The surface this nanobody covers is a patch of helices and neighboring loops on a Tsi6 family immunity protein from Gammaproteobacteria, where hydrophobic side chains lie among polar and charged ones.

Target sequence: MDTAQQIEWAAKQVEALPHELSWRTSVLRQLQYCQAVLSGTEPPERLEELTMGIIAVRELEGWQPEELPSTISAVQYELQQRYLPYAAKVRLGIHRRT

Starting nanobody sequence: QVQLQESGGGLVQAGGSLRLSCAASGNIFSFGLMGWYRQAPGKEREFVAAILYNGITDYADSVKGRFTISRDNAKNTVYLQMNSLKPEDTAVYYCASFPPRYWGQGTQVTVSS

Predicted complex (target, then binder):
């Protein structure tokens, strides 16, 4: 799956979760923001504020579907690598050395 | 690929402390998360603690205030400092990284009363 497909799939999985889970809305909003960045309708500077990865591994690892926490983490990482400027990646410690 | 190697487990008296280490081998950044999970016999694996690359942390309620996760990005190593250990902390502790998901082999922690 490409990143757009991963976002769509992950959002569908999170939408199916019980609505009383307080973190559910936060993860959905972050995924929707990621989709908007990917489509060019939102600017990418808030990508460095994403917390959906740590929420997903805290709440979803060990549950079905097994891929969901790693997919959410992968979306966060991929968009941060693709869209954040070099200085922001260095601040986050996600800059790749060649 | 990434390999994760836990160390520091063992037998400890209740009220004691242990420090677990998880060394990642390979030339990649573990770029969202590294974390610790534990599994006691006959129970499901449960979340213990996680740390983002930028230092943001999260903990299970059952360990909050007693355990501290930290990372050394230069060594690709995550630590779990476990203080005020209780018999209910007895489990195999697994290190994990995301993305992609990698698991360590686990290290046994046994807390005797």
């Amino acid at each position: 799956m490409d990143t757009a497909q991963q976002i769509e799939w992950a959002a569908k999985q999170v939408e199916a979760l019980p609505h009383e889970l307080s973190w559910r809305t936060s993860v959905l909003r972050q995924l929707q923001y990621c989709q908007a960045v990917l489509s060019g309708t939102e600017p990418p500077e808030r990508l460095e504020e994403l917390t959906m990865g740590i929420i997903a591994v805290r709440e979803l690892e060990g549950w079905q579907p097994e891929e969901l926490p790693s997919t959410i983490s992968a979306v966060q990482y991929e968009l941060q690598q693709r869209y954040l400027p070099y200085a922001a990646k260095v601040r986050l410690g996600i800059h790749r050395r060649t | 690929q990434v390999q994760l190697q836990e160390s520091g487990g063992g037998l400890v008296q209740a009220g004691g402390s242990l420090r677990l280490s998880c060394a990642a081998s390979g030339n990649i950044f573990s770029f969202g998360l590294m974390g610790w999970y534990r599994q006691a016999p006959g129970k499901e694996r449960e979340f213990v603690a996680a740390i983002l690359y930028n230092g943001i942390t999260d903990y299970a309620d059952s360990v909050k205030g007693r355990f501290t996760i930290s990372r050394d990005n230069a060594k690709n190593t995550v630590y779990l400092q476990m203080n005020s250990l209780k018999p209910e902390d007895t489990a195999v502790y697994y290190c994990a990284s995301f993305p992609p998901r990698y698991w360590g082999q686990g290290t046994q922690v046994t807390v005797s009363s």

Nothing here is measured in a laboratory: the structures and the effect of every mutation are computed. Residues are numbered sequentially along each chain, not by an antibody scheme. All mutations are in the binder, whose binding loops are CDR1, CDR2 and CDR3. Each variant is made from, and compared with, the best design so far, called the template.

What does p.Phe98Ser do in CDR3, where the phenylalanine rests against target Val57, Glu61 and Ser70? It is predicted to be severely damaging, and the starting design remains the template. The variant cannot be placed reliably on the target, so its contacts are unknown. A small polar serine probably leaves empty the space that the ring fills.

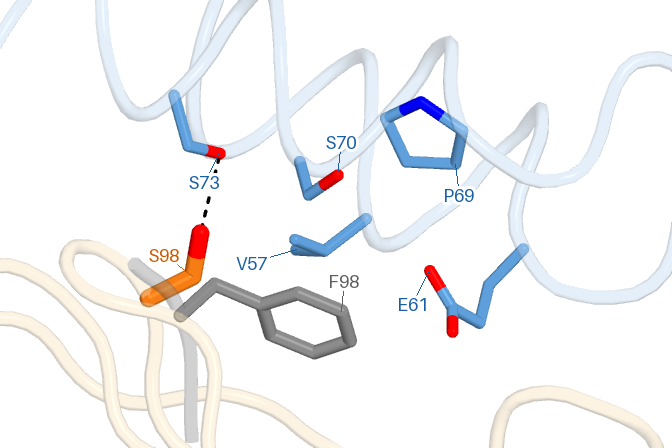
The site of p.Phe98Ser, with the old side chain in gray, the new one in orange, and target Val57, Glu61, Pro69, Ser70 and Ser73 in blue. Dashes in these pictures mark polar contacts in a single prediction; the discussion ignores those that don't recur across predictions.

How do p.Leu33Ile and p.Asp58Ser fare together? The CDR1 leucine touches target Gly53, Ile54 and Val57, while the CDR2 aspartate touches target Ile54 and forms a salt bridge with target Arg58. The pair is predicted to be advantageous, and both mutations enter the template. Binder Ile33 keeps the same partners, and Ser58 stays against target Ile54 while hydrogen bonding to Arg58. Binder Leu52 and Asn54 lose their packing against target Ile54 and Leu92, respectively. The fit around the target helix may improve, but neither mutation can be credited alone.

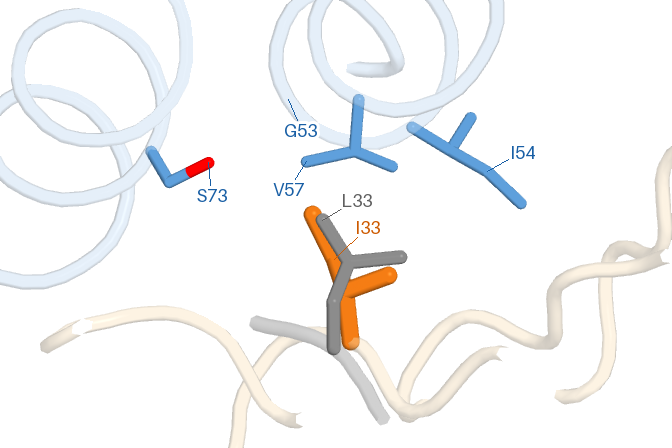
The site of p.Leu33Ile, with target Gly53, Ile54, Val57 and Ser73.

What follows from p.Tyr53His in CDR2? The tyrosine hydrogen bonds to target Gln80 and the backbone of Glu48, and lies against Gln80, Leu92 and Ile94. The mutation is predicted to be tolerated, with no clear change, so the template keeps tyrosine. Histidine retains the bond to target Gln80 and the contacts with Leu92 and Ile94. Another polar aromatic ring seems able to do much the same job, even without reaching Glu48.

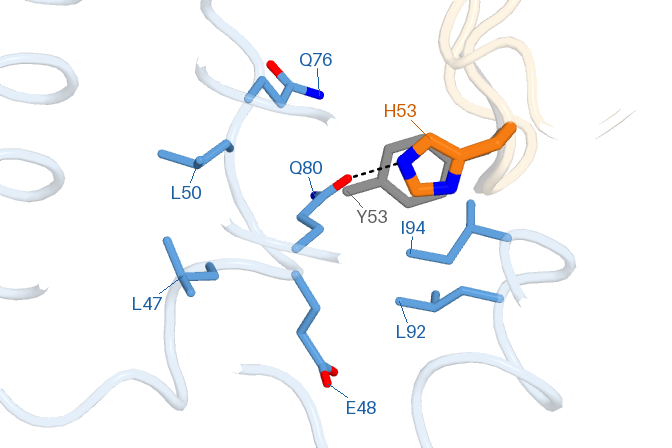
A view of p.Tyr53His among target residues including Glu48, Gln80, Leu92 and Ile94.

How does the complex respond to p.Ser58Arg, which replaces the serine that touches target Ile54 and hydrogen bonds to target Arg58? This mutation is predicted to destabilize the complex greatly and is dropped. No trustworthy binding arrangement emerges. A long, positively charged side chain may both crowd the site and repel the target's own arginine.

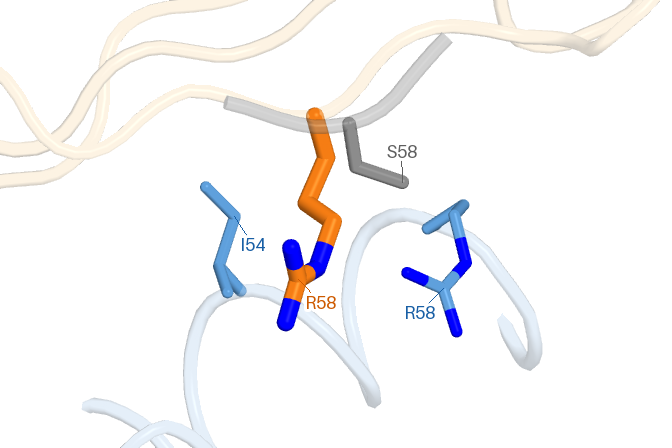
The mutation p.Ser58Arg beside target Ile54 and Arg58.

What happens when p.Phe29His accompanies p.Pro99Ile? The CDR1 phenylalanine only grazes target Tyr77 and Arg96, whereas the CDR3 proline sits against target Ser73, Ala74 and Tyr77. The variant is expected to be a weaker binder, and neither mutation is kept. Binder His29 touches and hydrogen bonds to target Arg96, and Ile99 keeps the proline's partners. Among other shifts, binder Arg101 gains a salt bridge with target Glu66 but loses its packing against Glu61, and binder Ser30 loses a hydrogen bond to the backbone of target Gly93. The losses may outweigh the gains, though the effects of the two mutations cannot be separated.

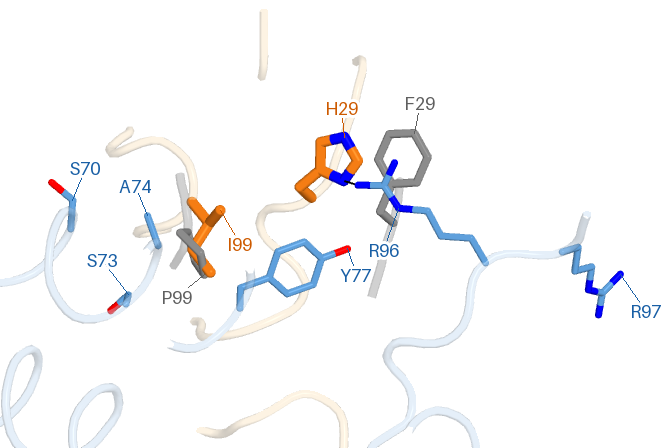
The sites of p.Pro99Ile and p.Phe29His, with target Ser70, Ser73, Ala74, Tyr77, Arg96 and Arg97.

What is the joint effect of p.Ile51Ala and p.Arg101Asp? The CDR2 isoleucine has only marginal contact with target Ile54. The CDR3 arginine lies against target Glu61, forms a salt bridge with it and hydrogen bonds to the backbone of Glu66. The calculation strongly disfavors the pair, leaving the template unchanged, and yields no dependable model of the complex. Putting a negative charge beside two target glutamates is a plausible cause, although losing the isoleucine could also unsettle CDR2.

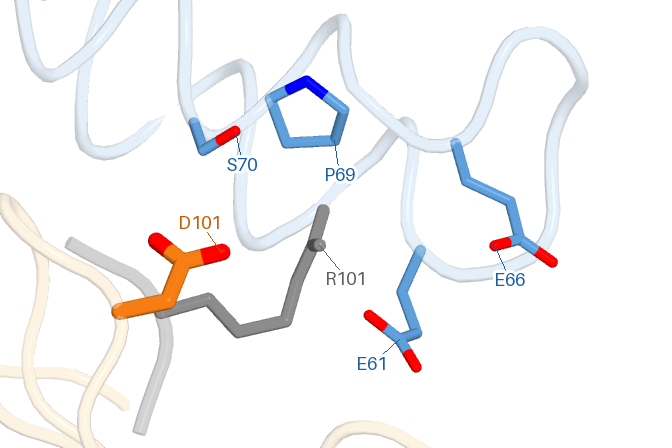
A view of p.Arg101Asp with target Glu61, Glu66, Pro69 and Ser70.

Where does combining p.Ile33Leu with p.Phe98Ile lead? In the template, binder Ile33 meets target Gly53, Ile54 and Val57, and binder Phe98 meets target Val57 and Glu61. The combination is predicted to be very harmful and is discarded. Its position on the target is too uncertain to describe. Since the starting design accommodates Leu33, suspicion falls mainly on position 98, where a branched side chain may be a poor substitute for a flat ring, but this variant does not isolate that effect.

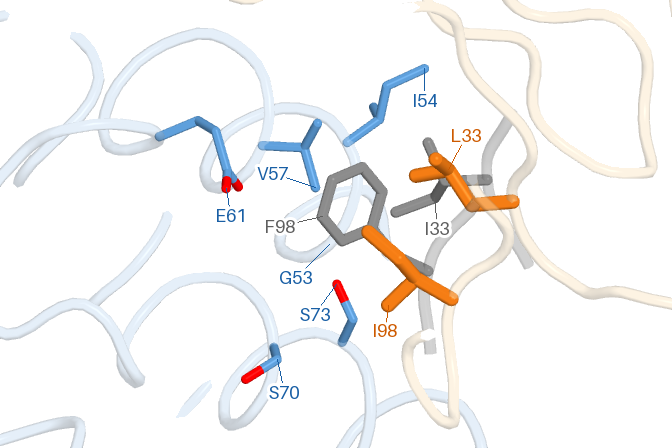
The mutations p.Ile33Leu and p.Phe98Ile, with target Gly53, Ile54, Val57, Glu61, Ser70 and Ser73.

What comes of p.Pro99Ser, at the proline that rests on target Ser73, Ala74 and Tyr77? A much weaker binder is expected, so proline stays. The prediction does not settle on a credible complex. Proline restricts the backbone and offers a compact nonpolar ring, so serine may cost CDR3 both its shape and its fit against the helix.

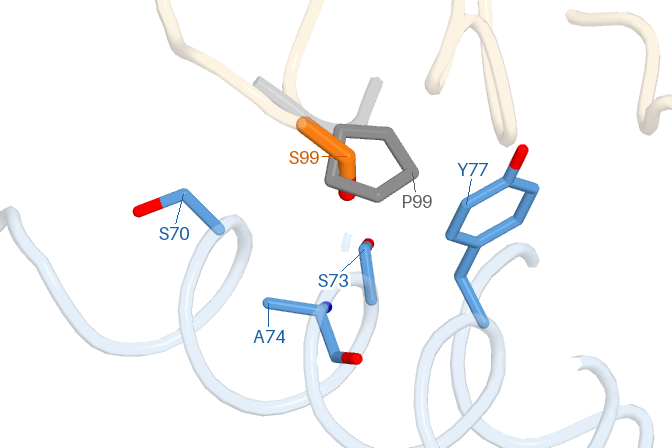
The site of p.Pro99Ser, with target Ser70, Ser73, Ala74 and Tyr77.

How does p.Tyr53Leu compare with the template, whose tyrosine hydrogen bonds to target Glu48 and Gln80 and leans on Leu92 and Ile94? It is disfavored by the calculation and is not retained. Leucine touches target Gly93 and Ile94 but makes neither hydrogen bond, while binder Leu52 and Asn54 regain their packing against target Ile54 and Leu92. Taken with the histidine result, this suggests that the position suits a ring able to hydrogen bond to target Gln80.

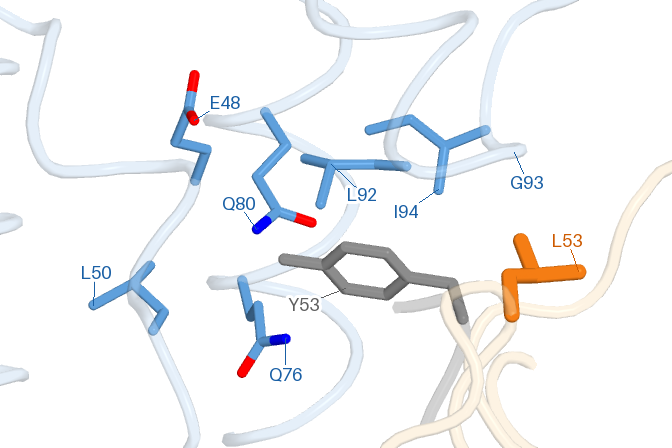
A view of p.Tyr53Leu among target residues including Glu48, Gln80, Leu92, Gly93 and Ile94.

What does p.Ser58Leu do where the binder's serine meets target Ile54 and Arg58? It is predicted to be highly damaging, and serine remains. There is no reliable structure from which to read new contacts. Leucine might seem a good partner for target Ile54, but its side chain cannot hydrogen bond to the arginine, and its branched shape may fit poorly.

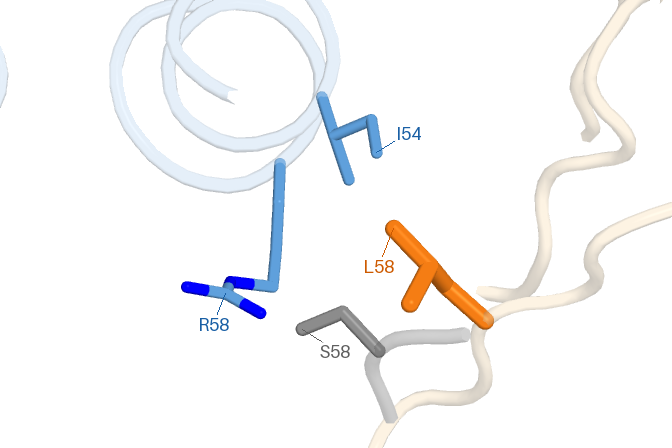
The mutation p.Ser58Leu beside target Ile54 and Arg58.

What is the effect of p.Phe31Gly, at a CDR1 phenylalanine with no consistent target contact? It is predicted to be helpful, and Gly31 joins the template. The glycine only brushes target Tyr77, Gly93 and Ile94, so direct contacts do not explain the gain. Removing the ring, or allowing backbone angles open to glycine, may let the loop settle more comfortably.

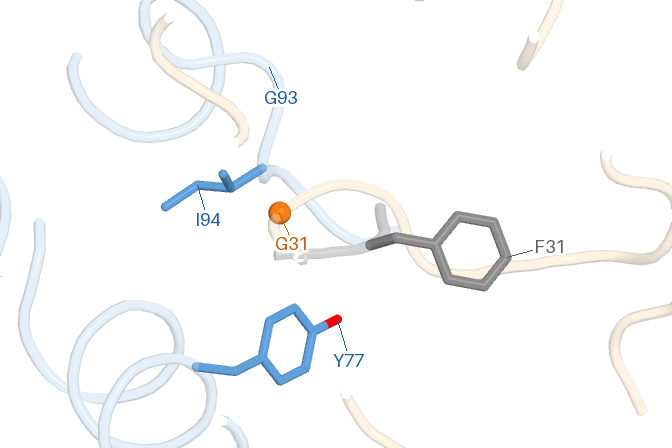
The site of p.Phe31Gly, with the old binder laid onto the new pose, near target Tyr77, Gly93 and Ile94.

How does p.Leu52Gln play out in CDR2, where the leucine makes only glancing contact with target Leu50, Ile54 and Gln76? It is predicted to stabilize the complex and is carried forward. Glutamine lies against target Ile54 and hydrogen bonds to Gln76 and to the backbones of Leu50 and Ile54. Binder Asn54 also gains a bond to the backbone of target Glu48, while binder Ile33 loses contact with Val57. The amide, being both donor and acceptor, probably satisfies polar groups that leucine cannot.

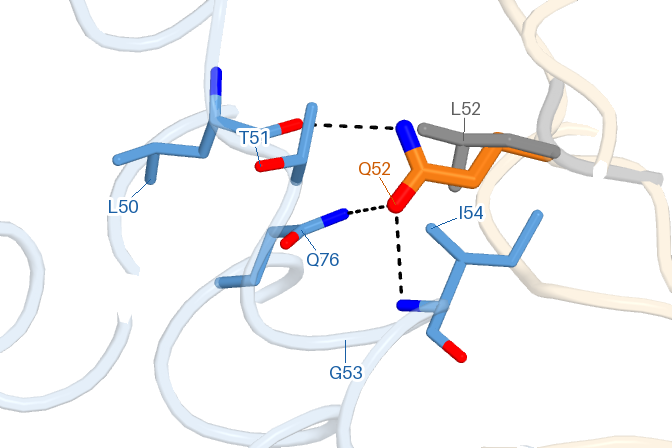
A view of p.Leu52Gln with target Leu50, Thr51, Gly53, Ile54 and Gln76.

What happens with p.Ser58Gly, which removes the side chain that touches target Ile54 and hydrogen bonds to Arg58? The mutation is predicted to be harmful, and the template stands. Glycine has only faint contact with target Ile54, and the hydrogen bond is gone. Smallness alone thus appears insufficient, and the serine hydroxyl probably contributes.

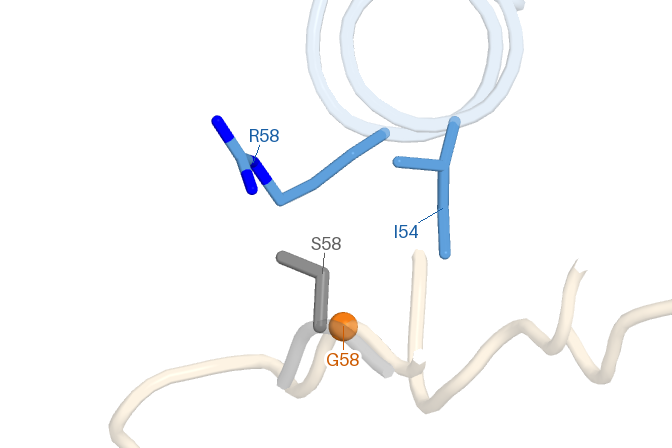
The site of p.Ser58Gly, with target Ile54 and Arg58.

And what of p.Ser58Trp, which puts the largest side chain in place of that serine, next to target Ile54 and Arg58? It is heavily disfavored by the calculation and is set aside. Tryptophan lies against both residues but lacks the hydrogen bond. Binder Ile33 gains contact with target Ile54, while binder Asn54 loses its bond to Glu48. The bulky ring may nudge CDR2 away from its polar partners.

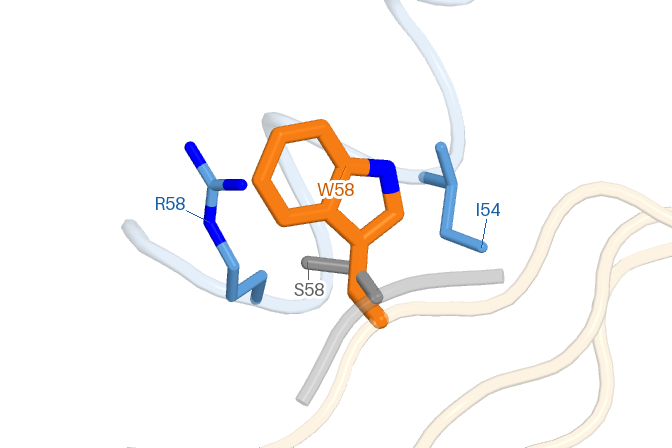
The mutation p.Ser58Trp beside target Ile54 and Arg58.

How does p.Ser58Tyr fare at the same contact with target Ile54 and Arg58? It is predicted to destabilize the complex, though less than tryptophan, and serine is kept. Tyrosine touches target Ile54, Ile55 and Arg58, and binder Ile33 picks up target Ile54 and Val57. However, the serine's hydrogen bond and that from binder Asn54 to target Glu48 both disappear. Extra packing apparently does not repay the lost polar contacts.

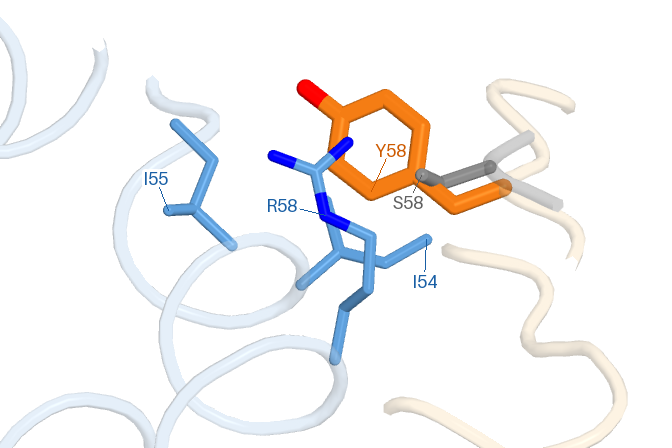
A view of p.Ser58Tyr with target Ile54, Ile55 and Arg58.

What results from p.Pro99Lys, where the CDR3 proline nestles against target Ser73, Ala74 and Tyr77? This variant is expected to be a far weaker binder and is not adopted. Lysine reaches Ala74 and Tyr77 but not Ser73. Binder Ile33 regains target Val57, but binder Arg101 loses its packing against Glu61, and binder Asn54 its bond to Glu48. A flexible, charged residue probably fails to hold the loop as proline does.

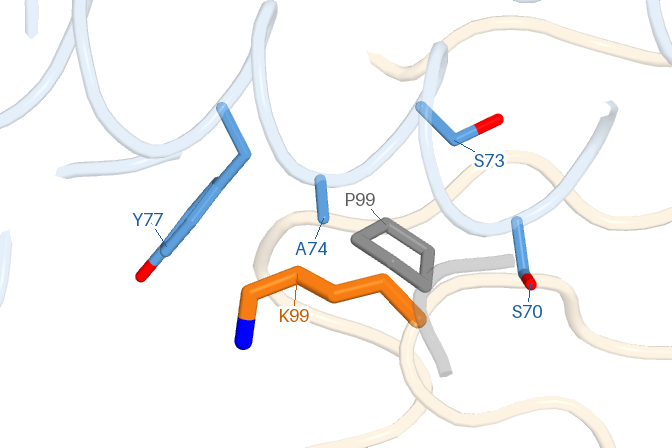
The site of p.Pro99Lys, with target Ser70, Ser73, Ala74 and Tyr77.

What about p.Pro99Leu, which offers the proline's partners, target Ser73, Ala74 and Tyr77, a different nonpolar side chain? It is predicted to be severely damaging, and the template keeps proline. Leucine preserves those contacts, binder Ile33 gains target Ile54 and Val57, and binder Tyr53 bonds to target Gln76. Yet binder Arg101 loses its packing against target Glu61 and its bond to the Glu66 backbone. Every replacement of Pro99 with readable contacts disturbs Arg101, suggesting that the proline helps position it.

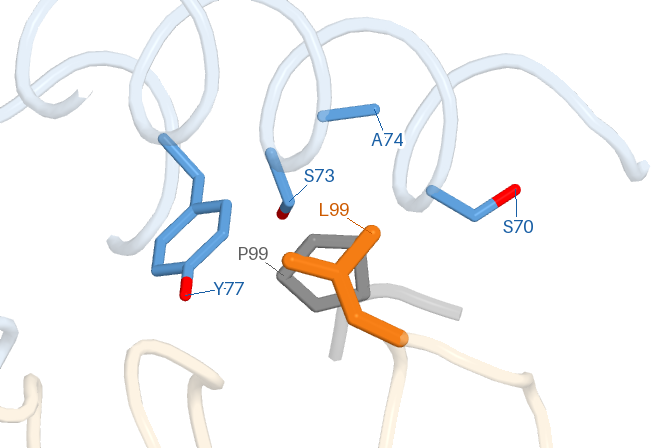
The mutation p.Pro99Leu beside target Ser70, Ser73, Ala74 and Tyr77.

What does p.Gly32Trp do in CDR1, where the glycine just skims target Tyr77? It is predicted to be harmless but brings no clear gain, so glycine stays. Tryptophan rests against Tyr77, and binder Phe29, Ile33 and Tyr53 gain contacts with target Arg96, Val57 and Glu48, respectively. Binder Asn54 and Arg101 lose their hydrogen bonds to the target backbone, so gains and losses may cancel.

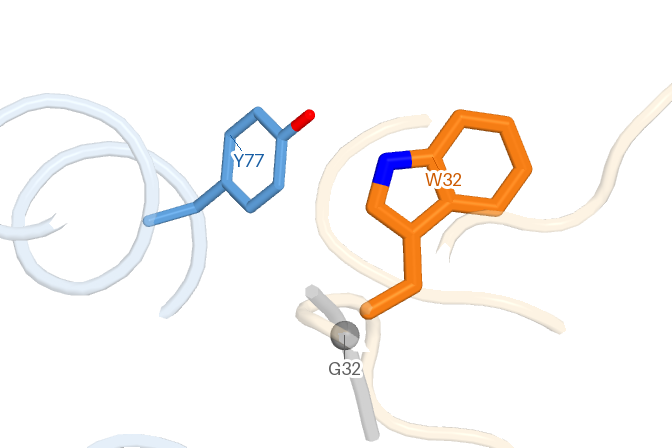
A view of p.Gly32Trp with target Tyr77.

The best design overall carries p.Phe31Gly, p.Leu33Ile, p.Leu52Gln and p.Asp58Ser. It is expected to be a much stronger binder than the starting nanobody, and its interface is modelled with confidence.

Final sequence: QVQLQESGGGLVQAGGSLRLSCAASGNIFSGGIMGWYRQAPGKEREFVAAIQYNGITSYADSVKGRFTISRDNAKNTVYLQMNSLKPEDTAVYYCASFPPRYWGQGTQVTVSS

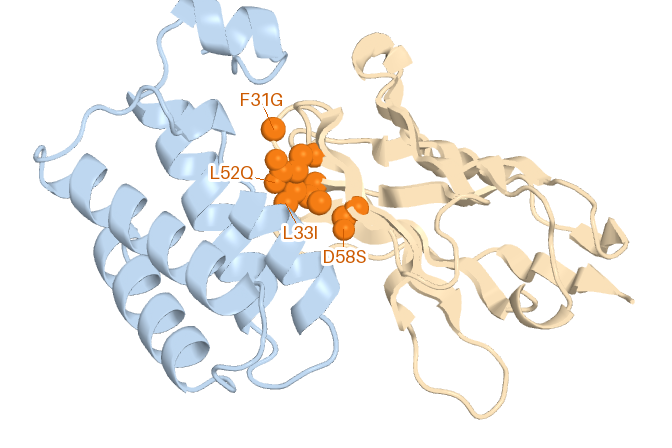
The whole final complex, with the target in pale blue, the binder in pale orange and the side chains that differ from the start as orange spheres.

Against this target, the predictions favor a binder that surrounds the helix bearing target Ile54, Val57 and Arg58 with close packing and well-placed hydrogen bonds. In CDR2, that means an amide at position 52 to reach the target backbone and Gln76, a hydrogen-bonding ring at 53 for target Gln80, and a small hydroxyl side chain at 58 for target Arg58. In CDR3, they favor aromatic Phe98 against target Val57 and Glu61, rigid Pro99 against target Ser73, Ala74 and Tyr77, and probably a positive charge at 101 for Glu61. Binder framework residues Tyr37, Arg45 and Trp103 also meet target Glu61, and binder Phe47 meets Arg58, though none is varied here. In CDR1, glycine is preferred to phenylalanine at 31, and position 32 has room for a large ring.

The calculations argue against replacing binder Phe98 or Pro99, putting leucine at 53, placing either glycine or a bulky side chain at 58 and, less certainly, reversing the charge at 101. Added contact is not favored for its own sake when it costs hydrogen bonds or disturbs a neighboring residue.